The target was the HPt domain-containing protein of Citrobacter koseri: MRVAGELAGVITLPATYFHFRYTGASRCVQGEFIGKLKLRLEQRDRDKVGRMAHRINGGARMMNYTPLKETCEALEVACNNEQDWETIEQLVKCVLEDMVRFNKWLAEKS

The starting nanobody, numbered sequentially along its chain, was: DVQLQESGGGLVQAGGSLRLSCAASGSSSSPRFMGWWRQAPGKEREFVARILRDGIIELADSVKGRFTISIDSAENTLALQMNRLKPEDTAVYYCFAFSKRIYWGQGTQVTVSS

Predicted complex (target, then binder):
Amino acid sequence: MRVAGELAGVITLPATYFHFRYTGASRCVQGEFIGKLKLRLEQRDRDKVGRMAHRINGGARMMNYTPLKETCEALEVACNNEQDWETIEQLVKCVLEDMVRFNKWLAEKS
Amino acid sequence: DVQLQESGGGLVQAGGSLRLSCAASGSSSSPRFMGWWRQAPGKEREFVARILRDGIIELADSVKGRFTISIDSAENTLALQMNRLKPEDTAVYYCFAFSKRIYWGQGTQVTVSS
């Protein structure tokens, strides 16, 4: 249910706002984040992978979706601690899967 | 530093059950989450299950309804109960933990015969 009728006077729906903002941008933003994360992994650039994890975590924190938040933090930590690429690759795969689950979770709340 | 030791692997017929355990020792900090990954012959390592400190559980779709993950009380010991096992579940199962960094166990072999 959209809240368009309730926007006439006052916008005070933080949960609806966060859901709308993230899902309304998610077609472009998630696709871009997914693509960039995969490319940076392929390039074996820990700094860029870690920074992408940090950006993805911003959305997870905004929507308080703990599984993605924790996986993004694990990935960022693994990159910052220069852990091996097998570890980083597995965490990237988890972030990608958590983004898909997050997307489904958001769609079900709409 | 955290040290992880898996146990409970083995050979089982399809339809059978196994219970894996992972003992965590070392650091005084409890992990933010623990979980299980597996690697089948000729395949990449894949996620199986994890449990977060706050009790949230995530399972891979391929194991939902068959596998259960838990942490034994008062210990940093992780368990994976695997029921209705299939030949596709054959893999080396790795325990992992996220604390100040990511830690992996050495792995335990699970073989499911048809």

All structures and outcomes described here were computed, and none rests on a binding measurement.

The first design put methionine in place of Phe98, in the binder's CDR3, and ranked far lower than its parent, the starting nanobody. The phenyl ring had rested against Glu73, Ala74 and Val77 on a target helix. With methionine, the binder could not be placed reliably, which suggested that a flexible hydrophobic chain was a poor substitute for a broad, rigid ring.

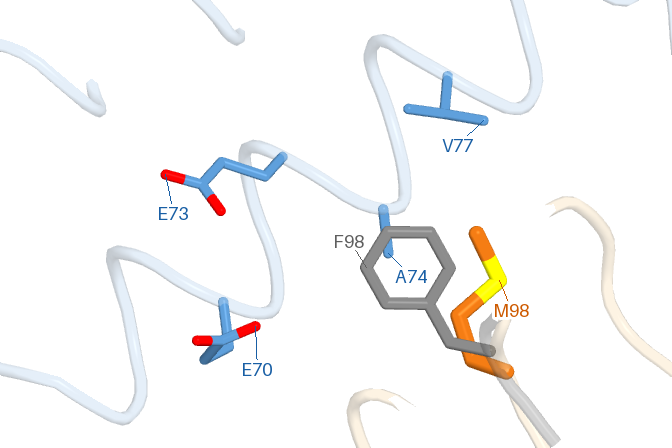
Methionine (orange) in place of the binder's Phe98 (gray), with target residues Glu70, Glu73, Ala74 and Val77 in blue. In every panel, a dashed line is a polar contact in that particular model; the description keeps to bonds found in a majority of the models.

Methionine in place of Arg50, in CDR2, also ranked far lower than the parent. Arg50 had formed a salt bridge with the target's Asp98 and hydrogen bonds to its Thr71 and the backbone of its Pro67. Methionine offered neither a charge nor a side-chain hydrogen-bond donor, a likely reason why no dependable binding mode emerged.

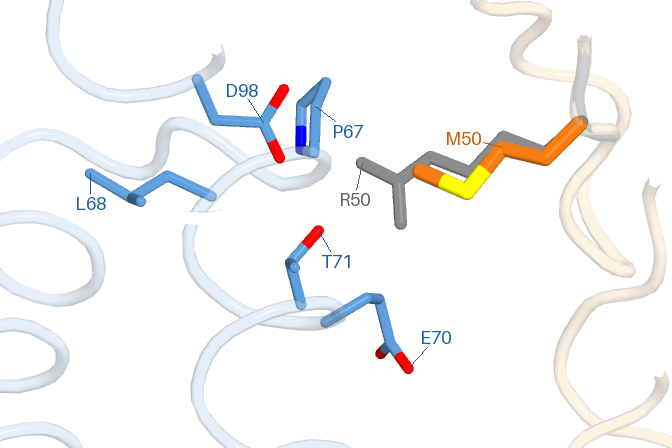
Methionine in place of Arg50, overlaid on the parent's pose near target residues Pro67, Thr71 and Asp98.

The next design combined aspartate in place of Arg32, in CDR1, with isoleucine in place of Leu52, in CDR2, and ranked far lower. Arg32 had made salt bridges with the target's Glu70 and Glu73, while Leu52 had lain against its Thr66 and Glu70. The new complex was too uncertain to interpret. Aspartate would be expected to repel the glutamates, but its effect could not be separated from that of isoleucine.

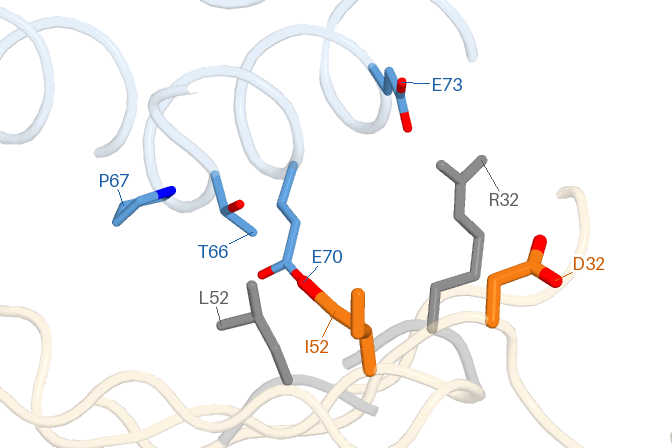
Aspartate in place of Arg32 and isoleucine in place of Leu52, with target residues Thr66, Pro67, Glu70 and Glu73.

With tyrosine in place of Arg50 and phenylalanine in place of Leu52, the binder ranked far lower than the parent and had no well-defined position on the target. Tyrosine could donate a hydrogen bond but could not reproduce the salt bridge to the target's Asp98. A need for positive charge would fit both replacements of Arg50, although the paired mutations left the cause open.

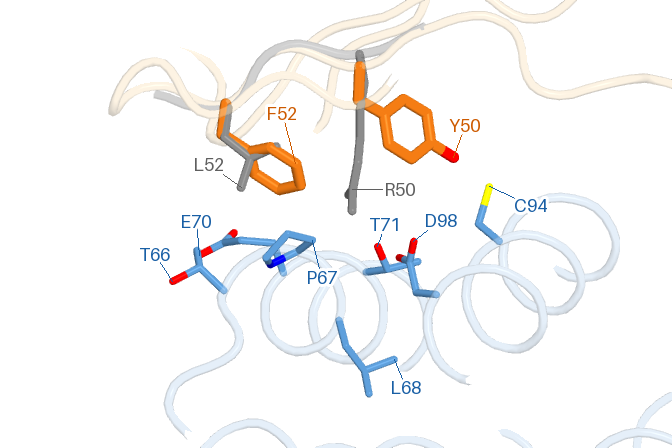
Tyrosine in place of Arg50 and phenylalanine in place of Leu52, overlaid on the parent's pose near target residues Thr66, Pro67, Glu70, Thr71 and Asp98.

Leucine in place of Arg32, as a single mutation, ranked far lower. The arginine had both leaned on the target's Glu70 and paired its charge with Glu70 and Glu73. Leucine retained hydrocarbon bulk, yet gave no trustworthy model of the complex, so this acidic patch appeared to need a positive partner.

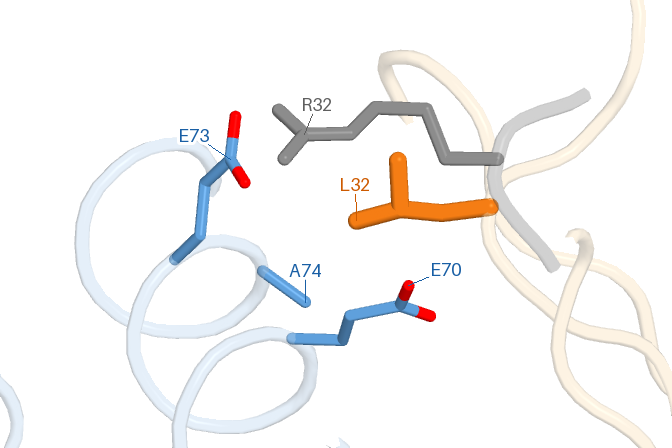
Leucine in place of Arg32, with target residues Glu70, Glu73 and Ala74.

At the neighboring CDR1 position, valine in place of Phe33 produced a design that ranked far lower. Phe33 had covered the target's Glu70 and Ala74, where the small alanine presumably left room for a ring to approach the helix. Valine was probably too short to fill that space, though the binder's placement was too doubtful to confirm this.

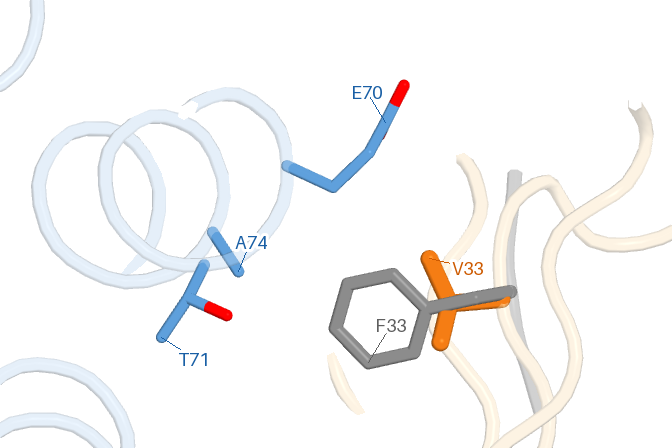
Valine in place of Phe33, with target residues Glu70, Thr71 and Ala74.

Valine in place of Ile102, in CDR3, ranked higher, and this design became the parent. Isoleucine had touched the target's Ala74, Gln83, Thr87 and Leu91. Valine, one carbon smaller, kept only the packing against Thr87 and a backbone hydrogen bond to Gln83. Elsewhere, the binder's Arg101 reached the target's Asn81, and the binder's Phe47 parted from the target's Cys94. The smaller side chain may have let the loop settle differently, but the contacts did not clearly explain the gain.

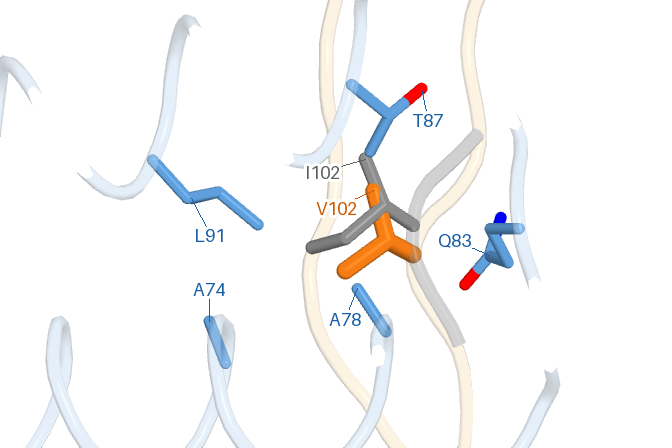
Valine in place of Ile102, with target residues Ala74, Gln83, Thr87 and Leu91.

Asparagine in place of both Arg32 and Phe98 ranked far lower than the new parent. The mutations removed the charge that had paired with the target's Glu70 and Glu73, along with the ring that had covered its Glu73, Ala74 and Val77. No credible arrangement of the complex was found. A short, neutral amide seemed ill suited to either role, but the loss could not be apportioned.

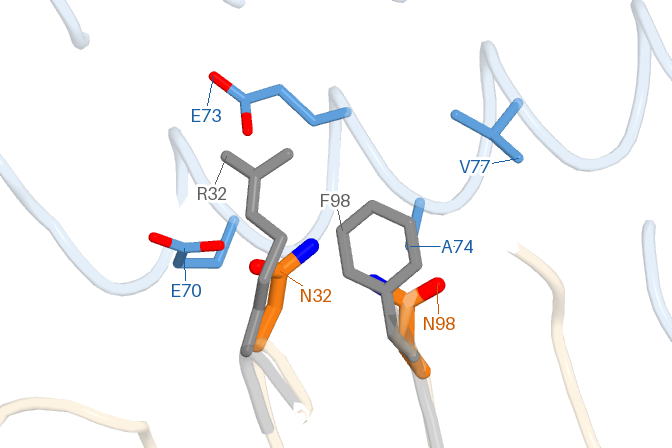
Asparagine in place of Arg32 and of Phe98, with target residues Glu70, Glu73, Ala74 and Val77.

A design with arginine in place of Phe98 likewise ranked far lower. Arginine might in principle have paired with the target's Glu73, but the prediction did not settle on a binding mode. The rest of the ring's footprint, the target's Ala74 and Val77, was nonpolar and probably a poor setting for a charged group.

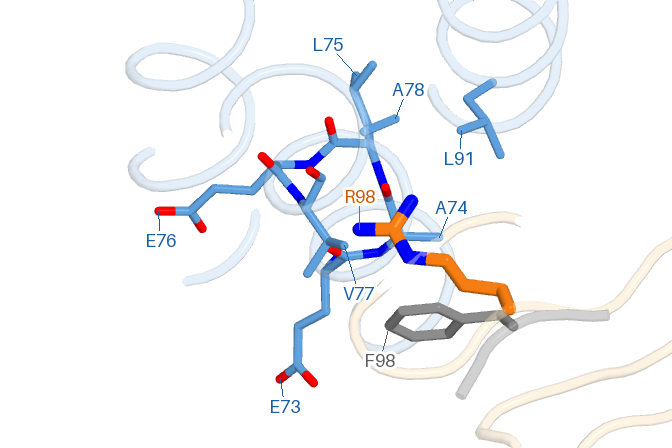
Arginine in place of Phe98, overlaid on the parent's pose near target residues Glu73, Ala74 and Val77.

Arginine in place of Phe33 ranked far lower as well. It removed the ring that had lain over the target's Glu70 and Ala74, and the binder's orientation became uncertain. A nearby glutamate was apparently not enough to make positive charge useful at a position that had served for packing.

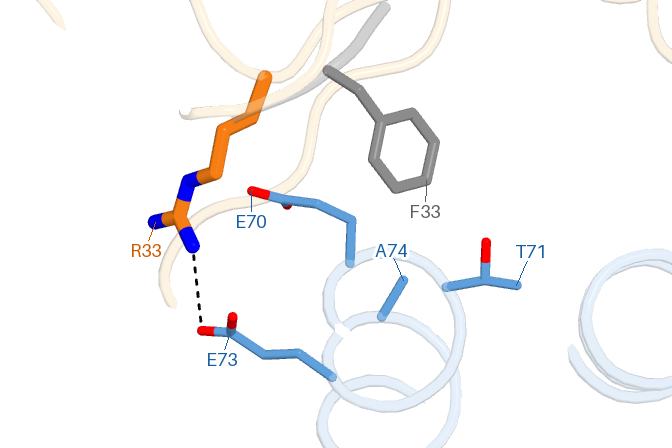
Arginine in place of Phe33, with target residues Glu70, Thr71, Glu73 and Ala74.

When leucine stood in place of Phe33, the design ranked lower than the parent. Unlike the ring on the target's Glu70 and Ala74, leucine made no consistent contact. The binder's Val102 gained the target's Leu91, but the binder's Arg101 lost the target's Asn81, and its Arg50 came near the like charge of the target's Arg101. The decline was milder than with valine or arginine, perhaps because leucine better approximated the ring's hydrophobic bulk.

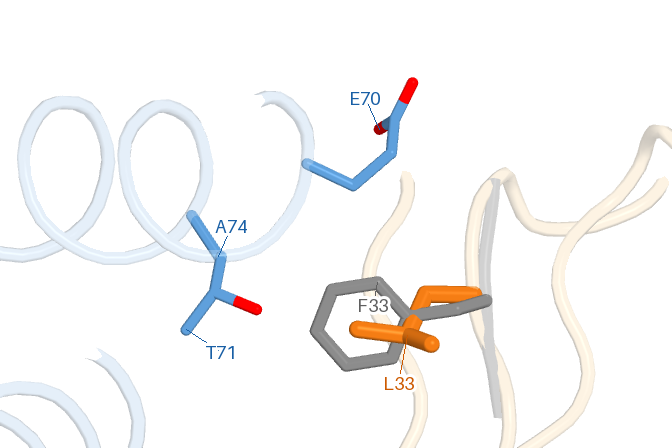
Leucine in place of Phe33, with target residues Glu70, Thr71 and Ala74.

Proline in place of Phe98 ranked far lower. It still touched the target's Ala74 but no longer reached Glu73 or Val77. The binder's Phe33, Arg50 and Arg101 also lost their respective contacts with the target's Ala74, Pro67 backbone and Asn81. New packing of binder Arg32 and Val102 against target Ala74 and Ala78, and a backbone hydrogen bond from binder Lys100 to Asn81, evidently did not compensate. Proline's small size and constrained backbone may both have disturbed the fit.

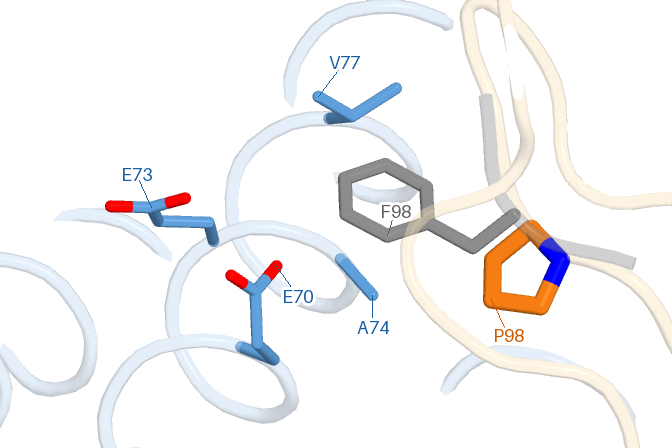
Proline in place of Phe98, with target residues Glu70, Glu73, Ala74 and Val77.

Serine in place of the binder's Arg101, in CDR3, ranked higher and was carried forward with Val102. Where arginine had only rested against the target's Asn81, serine formed a hydrogen bond to it, suggesting that a short polar group suited this amide better. The binder's Leu52 also gained contact with the target's Pro67. The improvement came even though Val102 left the target's Thr87 and the binder's Arg32 approached the target's similarly charged Lys69.

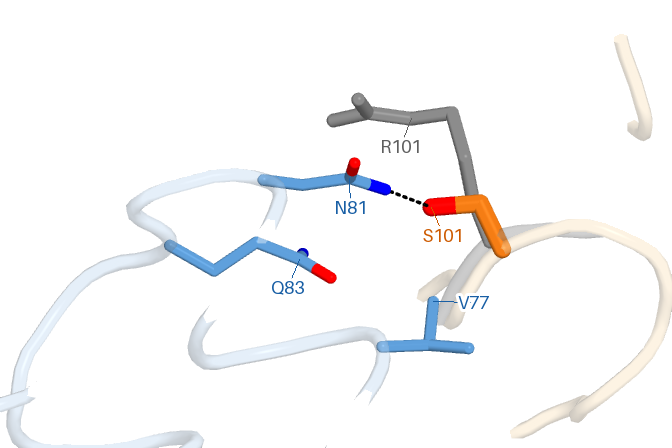
Serine in place of the binder's Arg101, with target residues Val77, Asn81 and Gln83.

Two CDR2 mutations, phenylalanine in place of Leu52 and serine in place of Glu58, together ranked higher and gave the next parent. Leu52 had contacted the target's Thr66 and Pro67, and the larger ring extended this to Glu70. Glu58 had formed a salt bridge with the target's Arg101 while lying near its negative Asp98, whereas serine only grazed them. The binder's Phe33 gained the target's Thr71, and its Phe47 and Arg50 met the target's Cys94. Arg50 lost its hydrogen bond to the Pro67 backbone, and binder Arg32 was no longer close to target Lys69.

Broader packing and reduced repulsion were both plausible causes, and neither mutation was tested alone. Phe52 was at least tolerated here, which pointed toward the replacement of Arg50 as the liability in its earlier pairing with tyrosine.

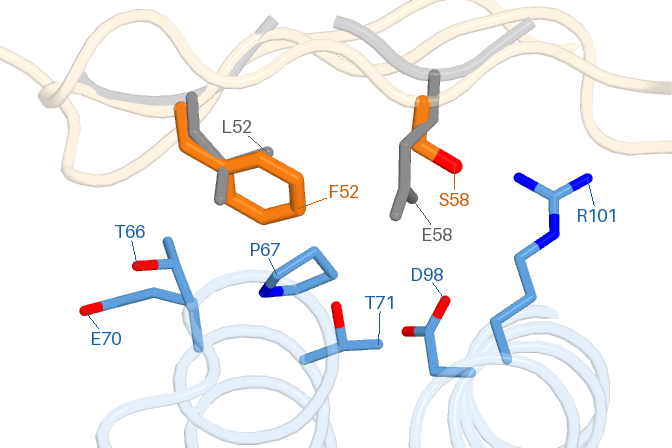
Phenylalanine in place of Leu52 and serine in place of Glu58, with target residues Thr66, Pro67, Glu70, Asp98 and Arg101.

Lysine in place of Arg53, in CDR2, ranked about level with the parent and was not kept. Neither side chain engaged the target consistently, so exchanging one positive residue for another presumably mattered little.

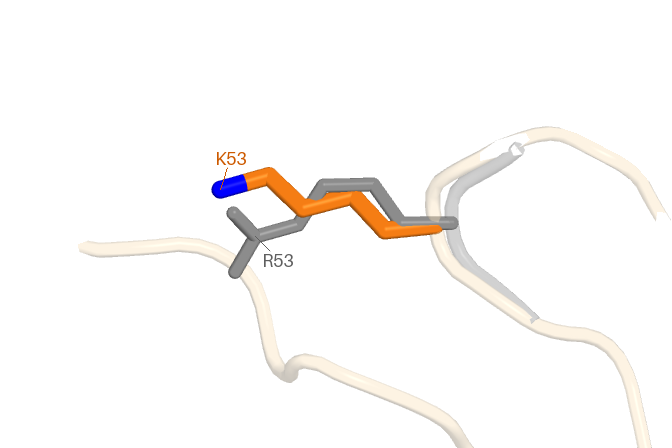
Lysine in place of Arg53, with no target residue near enough to be drawn.

With glutamine in place of Phe98, the design ranked lower than the parent. Glutamine kept contact with the target's Ala74 but gave up Glu73 and Val77. The binder's Phe33 lost the target's Thr71, while its Val102 regained the target's Thr87. Like the other replacements here, this narrow, polar chain seemed unable to cover the helix as the ring had.

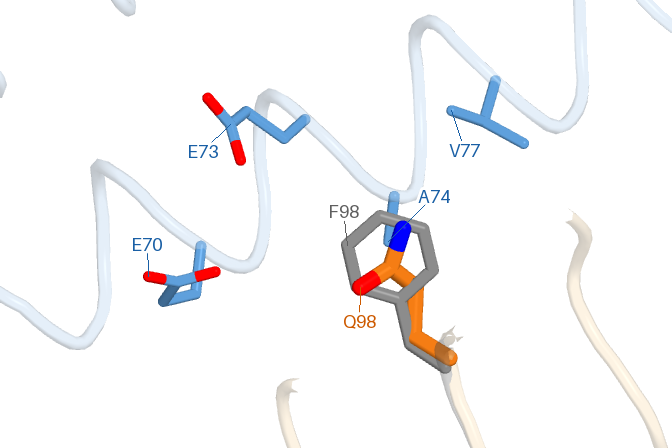
Glutamine in place of Phe98, with target residues Glu70, Glu73, Ala74 and Val77.

The best design overall carried phenylalanine in place of Leu52, serine in place of both Glu58 and Arg101, and valine in place of Ile102. It ranked far higher than the starting nanobody, and its interface was predicted with confidence.

Its sequence was: DVQLQESGGGLVQAGGSLRLSCAASGSSSSPRFMGWWRQAPGKEREFVARIFRDGIISLADSVKGRFTISIDSAENTLALQMNRLKPEDTAVYYCFAFSKSVYWGQGTQVTVSS

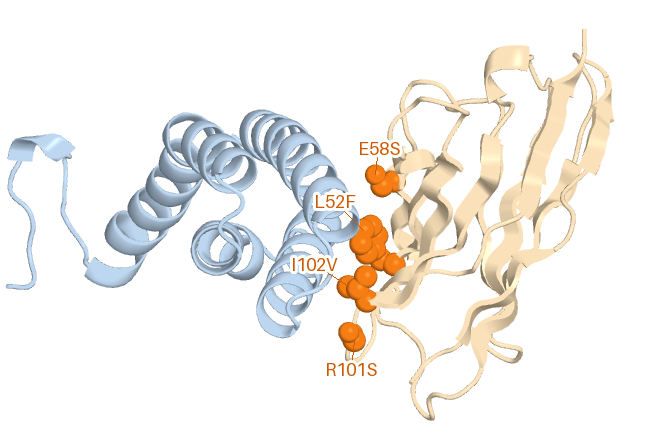
The whole final complex, with the target in pale blue, the binder in pale orange and the side chains that differ from the start as orange spheres.

The predictions favored a binder that met the target's acidic residues with arginines and covered its helices with aromatic rings. Binder Arg32 paired with target Glu70 and Glu73, and binder Arg50 with target Asp98 and Thr71. Phenylalanine was preferred at binder positions 33 and 98, around the target's Ala74. Framework residues Trp37, Glu44, Arg45, Phe47 and Trp104 engaged the target from Glu86 to Cys94, although their importance went untested.

Smaller side chains were favored further along CDR3: a hydrogen-bonding serine at 101, facing the target's Asn81 and Gln83, and valine at 102. In CDR2, a ring at 52 over the target's Thr66 and Pro67 was favored jointly with a small, neutral residue at 58. The changes to avoid, on these predictions, were removing the positive charge at binder positions 32 or 50 and exchanging the rings at 33 or 98 for aliphatic, polar or charged side chains.